# Design review of a minibinder against a Sulfurimonas nucleotidyltransferase family protein

Target sequence: MTLNSIINFLHEHKDELKQDYYVEEIGVFGSYAKHQEKESSDIDFFVKFSQKSYRNLTRLYDYFEKAFGKKVDIITEHKNMRPSLRREIQSSIIYG

Starting binder sequence: MSPAEKRQLVRELLAAVPAVARLLRQAQAKLRRRQRRLRELRAAGEGGSEEGRDTAAEIEFIKMKMDHTKLDLVDSKEEWARARA

Here is the predicted structure of the unmutated complex.
């Protein structure tokens, strides 16, 4: 599993993610975006939903775990995000 | 909201969102393993090694993500709940 294969998946399923999963924006950050991933690494996604809901979040976790066969983290946009996390995301993020 | 009220609200929200609860449990377990590894490296005089620095950075990254997940649950509770309707 590489950054390029993850980004290609996001592009290939862009309409589905927007229409069925309410994903307005999505990017990859962390170890995969920095090419520092290990087999045990989670895939870190930054997501802005057009409609936040616990159901939409749960469905997206299930969708990605099925698609990638490994653990994912989904970090959602929040106006009060701690500056250190925002810097970490901004320093590495590759948008889909 | 007080710290105790935040902890109680987080507990209630995690009960309502099992996937996030699983995520946070898994993150906690990984955090404990990395903290144990860092202690081992420091005891061996290798805390400043590449592995020691990488482990310390991973610990901080896990903590930042867990903190954000809890913050988002509490501060965005109304947004998360509105989409249910």
């Amino acid at each position: 599993m590489t950054l390029n294969s993850i980004i290609n998946f996001l592009h290939e399923h862009k309409d589905e993610l927007k229409q069925d999963y309410y994903v307005e924006e999505i990017g990859v950050f962390g170890s995969y975006a920095k090419h520092q991933e290990k087999e045990s690494s989670d895939i870190d996604f930054f997501v802005k939903f057009s409609q936040k809901s616990y159901r939409n979040l749960t469905r997206l976790y299930d969708y990605f775990e099925k698609a990638f066969g490994k653990k994912v983290d989904i970090i959602t946009e929040h106006k009060n995000m701690r500056p250190s996390l925002r810097r970490e995301i901004q320093s590495s993020i590759i948008y889909g | 909201m007080s710290p105790a009220e935040k902890r109680q609200l987080v507990r209630e929200l995690l009960a309502a969102v099992p996937a996030v609860a699983r995520l946070l449990r898994q993150a906690q377990a990984k955090l404990r393993r990395r903290q144990r590894r860092l202690r081992e490296l420091r005891a061996a005089g290798e805390g400043g090694s590449e592995e020691g620095r990488d482990t310390a950075a991973e610990i901080e990254f896990i903590k930042m993500k867990m903190d954000h997940t809890k913050l988002d649950l509490v501060d965005s509770k109304e947004e998360w709940a509105r989409a249910r309707a």

All structures and outcomes here were computed, and none was confirmed by experiment.

1. The V17Q/D67W/A83L mutant's affinity was estimated to be lower than that of the parent, the starting binder. Val17 in the binder's first helix had rested on target Tyr54, and Ala83 in its second helix on target Ser53; neither replacement kept a steady contact. Trp67 lay against target Arg82 but could not form the salt bridge Asp67 had made. Any of these losses may have mattered, and the binder also shifted position.

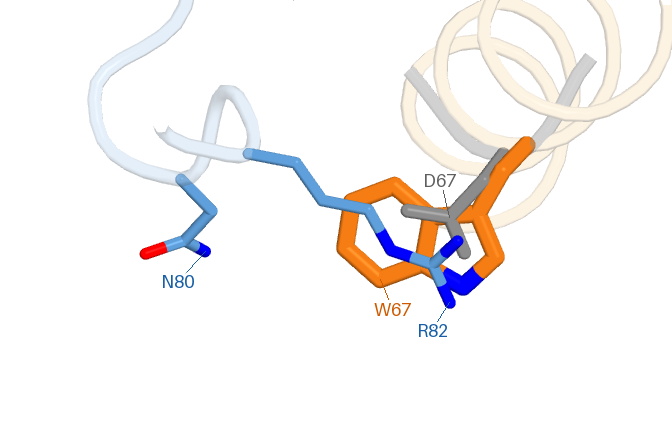
D67W beside target Asn80 and Arg82, with the old side chain gray, the new one orange and target residues blue. Each close-up shows one of several predicted models, with close polar atoms joined by dashes; the text counts only contacts that most of the models share.

2. For A27K/D54E, the prediction was improved binding. Neither original side chain had made steady contact. The longer Glu54 formed a salt bridge with target Lys38, while Lys27 only grazed target Val72 and Asp73. Binder Lys30 also gained a hydrogen bond to the backbone of target Ser40. Better charge pairing was a plausible cause, though neither mutation was tested alone. This mutant became the parent.

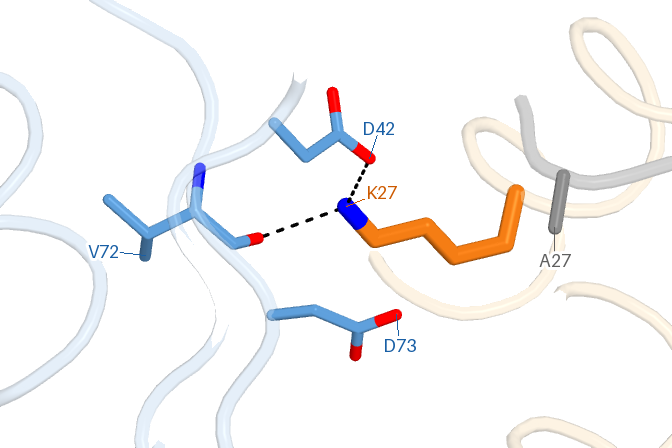
A27K with target Asp42, Val72 and Asp73.

3. The predicted effect of L23W/H68L/E79W on affinity was strongly detrimental. Leu68 kept the packing of His68 but lost its hydrogen bond to the backbone of target Thr76. Trp23 gave up target Thr58 and hydrogen-bonded to Asp73, while Trp79 spread from target Lys52 onto Ser53 and Tyr54. The binder moved, and its Trp80 lost target Phe49 and Lys52, suggesting that the added bulk disturbed the fit.

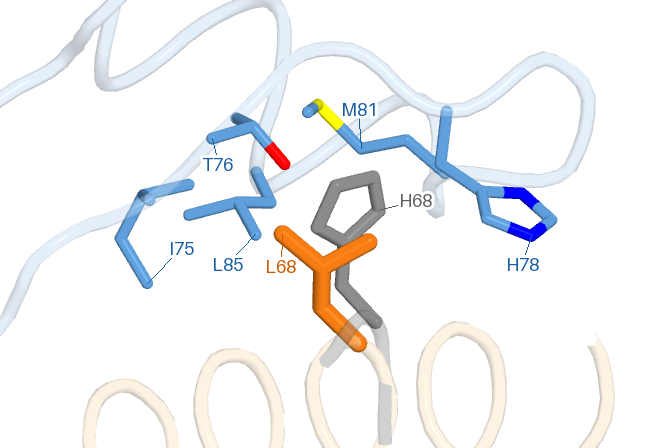
H68L with target Ile75, Thr76, His78, Met81 and Leu85.

4. With K65E/W80E, predicted association with the target seemed to hold. Lys65 had formed salt bridges with target Asp44 and Asp73, and Glu65 put a like charge beside both. Glu80 lost most of the tryptophan's broad packing, keeping only target Ser53 and a hydrogen bond to the Tyr54 backbone. The binder settled differently, with new first-helix contacts, but these did not clearly explain the tolerance. The parent was retained.

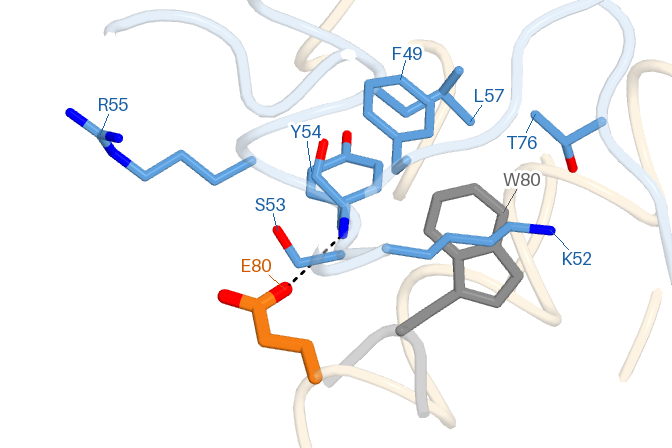
W80E with target Phe49, Lys52, Ser53, Tyr54, Arg55, Leu57 and Thr76.

5. The V17A/F61M mutant's modelled grip was about as tight as the parent's. Ala17 still reached target Tyr54. Phe61 had covered target Phe29, Asp44 and Glu88, whereas Met61 kept only Glu88. New hydrogen bonds from binder Asp75 and Ser76 to target Asn80 and Lys52, respectively, may have offset the lost aromatic packing. Neither mutation was kept.

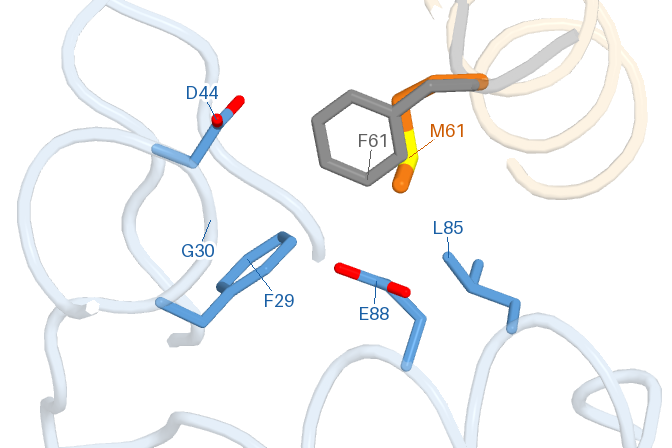
F61M with target Phe29, Gly30, Asp44, Leu85 and Glu88.

6. Predicted engagement by the Q26E/A43R/H68Q mutant intensified greatly. Gln26 had only brushed target Lys71, but the negatively charged Glu26 formed a salt bridge with it. Gln68 preserved the hydrogen bond to the target's Thr76 backbone and packed against Ile75 and Leu85, leaving His78 and Met81. Position 43 made no steady contact either way. The binder shifted, and its Glu12 paired with target Arg55. The new salt bridges plausibly helped, and all three mutations passed into the new parent.

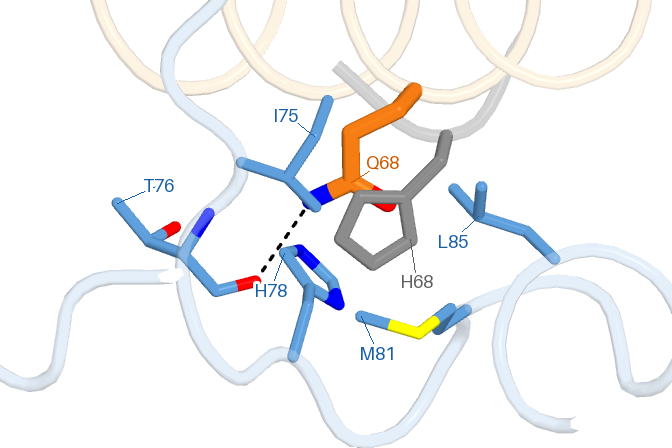
H68Q with target Ile75, Thr76, His78, Met81 and Leu85.

7. The K27F/Q68A mutant's affinity was estimated to be far below the parent's. In the parent, Lys27 had come to form a salt bridge with target Asp73, which the uncharged Phe27 could only lie against. Ala68 lost the glutamine's packing and its bond to target Thr76, making a backbone hydrogen bond to His78 instead. The binder moved and its Glu12 separated from target Arg55, so the cost may have extended beyond the mutated sites.

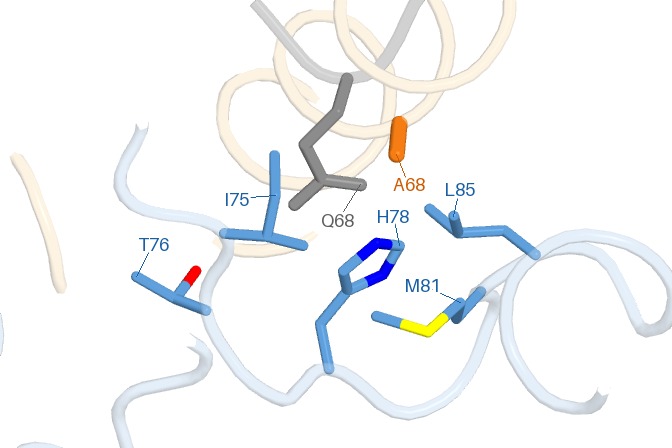
Q68A with target Ile75, Thr76, His78, Met81 and Leu85.

8. For P18F/E54D, binding was predicted to improve. Restoring aspartate at binder position 54 kept the salt bridge to target Lys38, so the longer glutamate was unnecessary in this arrangement. Neither Pro18 nor Phe18 had a steady contact, although removing a proline could have regularized the first helix. Binder Lys63 gained a backbone hydrogen bond to target Arg82, and binder Met64 packed against the same arginine. This mutant became the parent.

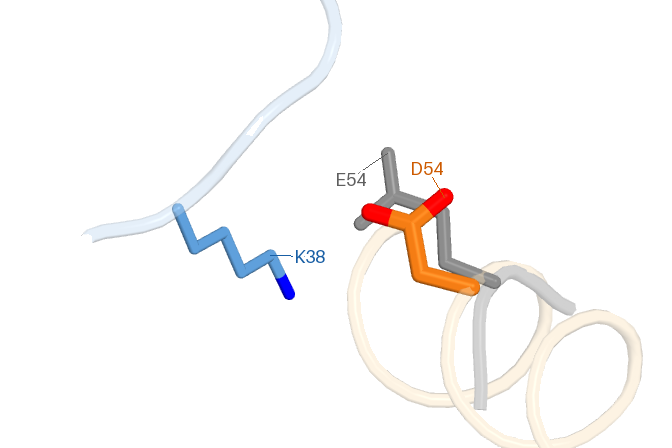
E54D with target Lys38.

9. No appreciable effect on affinity was expected from L9Q/D54K. Gln9 lost the leucine's packing against target Arg55, as did nearby binder Leu13, though binder Glu12 gained some. Reversing the charge at binder position 54 removed the salt bridge with target Lys38. These contacts therefore looked dispensable here, but the mutant offered no reason to replace the parent.

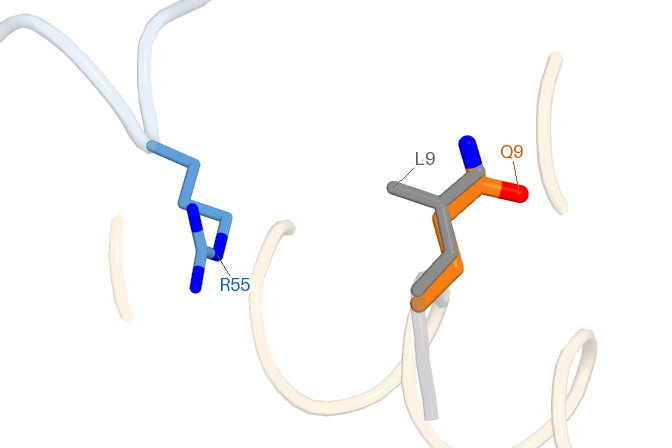
L9Q with target Arg55.

10. With L23R/L71M, modelled association appeared to hold. Arg23 lay against target Tyr61 as the leucine had, probably using the hydrocarbon portion of its side chain. Met71 likewise took over the leucine's contacts with target His78 and Asn80. Both sites seemed to accept another long side chain, and the parent stayed.

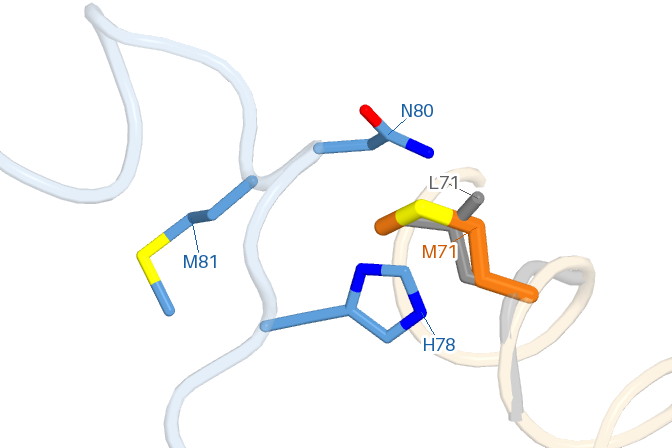
L71M with target His78, Asn80 and Met81.

11. The Q68F/D72M mutant's predicted grip was no tighter or looser than before. Phe68 traded the hydrogen bond to target Thr76 for wider packing that added Thr76, His78 and Met81. Met72 similarly lost the aspartate's hydrogen bond to target Tyr54 but kept the packing and reached Leu57. Extra nonpolar contact may have balanced the lost bonds. The mutations were not carried forward.

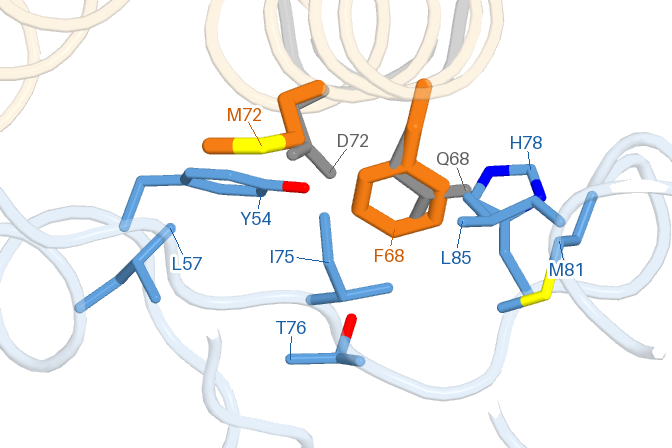
Q68F/D72M with target Tyr54, Leu57, Ile75, Thr76, His78, Met81 and Leu85.

12. Computed engagement by the K27I/F61L/E79K mutant waned sharply. Ile27 lost the salt bridge to target Asp73, and Leu61 only skimmed the surface that the phenylalanine had covered. Lys79 gave up the glutamate's hydrogen bonds to target Ser53 and the Tyr54 backbone. Binder Leu9, Glu12 and Leu13 also lost target Arg55. Binder Lys30 picked up target Asp73, apparently too little to offset such widespread losses.

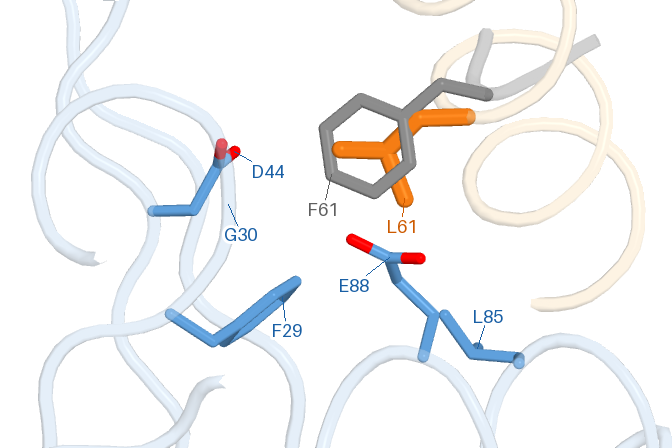
F61L with target Phe29, Gly30, Asp44, Leu85 and Glu88.

13. The K30E/Q35E mutant's affinity was estimated to be close to the parent's. Glu30 lost the lysine's salt bridge with target Asp42, and position 35 had no steady contact before or after. A new salt bridge between binder Glu58 and target Lys38 may have compensated. The parent was kept.

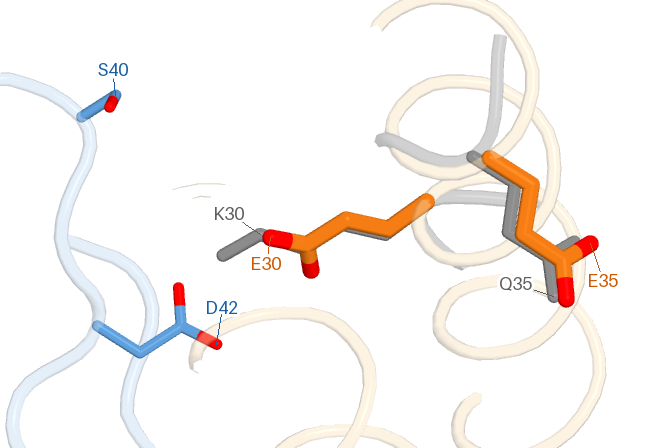
K30E/Q35E with target Ser40 and Asp42.

14. For D67I/D72R/S76A, the prediction was a large deterioration in binding. Ile67 still touched target Arg82 but lacked the charge for a salt bridge. Arg72 exchanged a hydrogen bond to target Tyr54 for one to Thr76 and reached Leu57, while Ala76 stayed against Tyr54. The binder's first helix lost packing with target Arg55 and Thr58. As in mutant 1, losing Asp67 was a suspect, though its effect was not isolated.

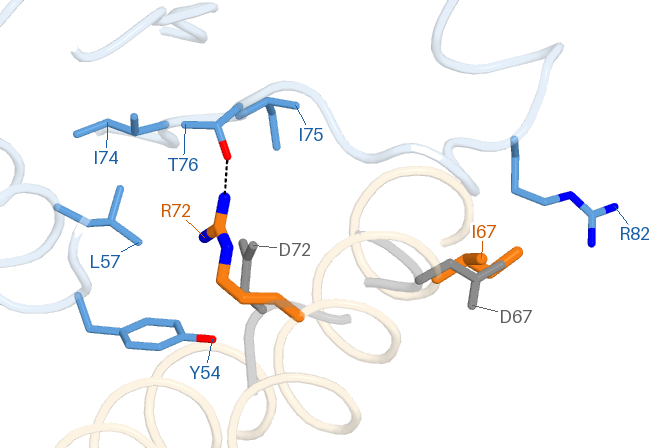
D67I/D72R with target Tyr54, Leu57, Ile74, Ile75, Thr76 and Arg82.

15. The expected effect of K30R/F61Y/Q68A on affinity was negligible. Arg30 preserved the salt bridge to target Asp42, and Tyr61 kept the aromatic packing while adding a hydrogen bond to target Asp44. Ala68 retained only target Ile75. Either the other mutations compensated or Gln68 was not essential, which would point to K27F as the likelier liability in mutant 7. The parent remained in place.

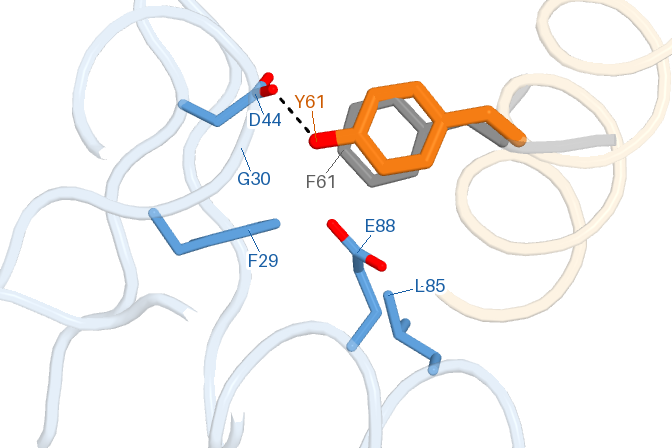
F61Y with target Phe29, Gly30, Asp44, Leu85 and Glu88.

16. With E26M/T55V, predicted association seemed to hold. Met26 replaced the salt bridge to target Lys71 with packing, and binder position 55 remained without steady contact. That salt bridge was therefore unlikely to account by itself for the large gain in mutant 6. Neither mutation was adopted.

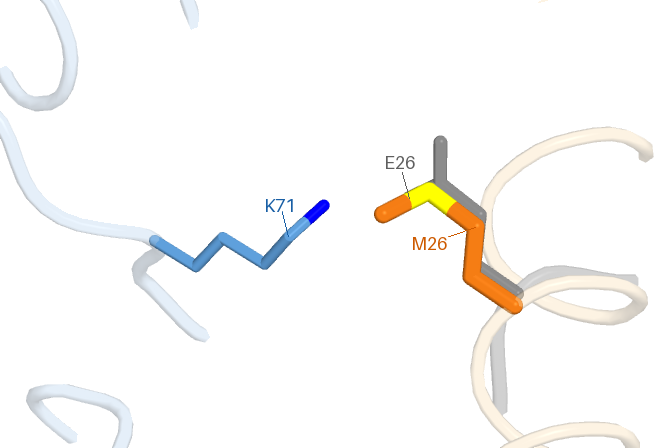
E26M with target Lys71.

The best design was mutant 8, which differed from the start by P18F/Q26E/A27K/A43R/H68Q. It was predicted to bind far better than the starting binder, and its interface was modelled with confidence.

Final binder sequence: MSPAEKRQLVRELLAAVFAVARLLREKQAKLRRRQRRLRELRRAGEGGSEEGRDTAAEIEFIKMKMDQTKLDLVDSKEEWARARA

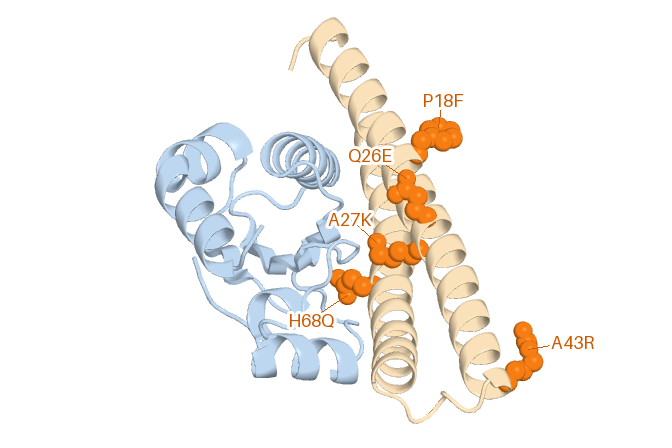
The final complex, with the target pale blue, the binder pale orange and side chains that differ from the start as orange spheres.

The predictions favored two helices combining complementary charges with distributed packing. The best-supported binder residues were a positive Lys27 facing target Asp73, a negative Asp67 facing target Arg82, and Glu79 accepting hydrogen bonds at target Ser53 and Tyr54. Every mutant that replaced one of these fared worse, although always with other mutations present. Binder Glu12 paired with target Arg55, a bridge lost in two of the large declines.

For packing, the models favored an aromatic residue at binder position 61 over target Phe29, with methionine also tolerated, and a long side chain at binder position 23 against target Tyr61. Binder Met64 and Gln68 covered target Leu85, though position 68 accepted phenylalanine or alanine in some combinations. Binder Ala16, Asp72, Asp75 and Ser76 surrounded target Tyr54. The salt bridges from binder positions 26, 30 and 54 were negotiable, as was that of Lys65 in an earlier parent. The predictions argued mainly against hydrophobic replacements at binder positions 27 and 67, tryptophan or lysine at 79, and adding bulk at several interface sites at once.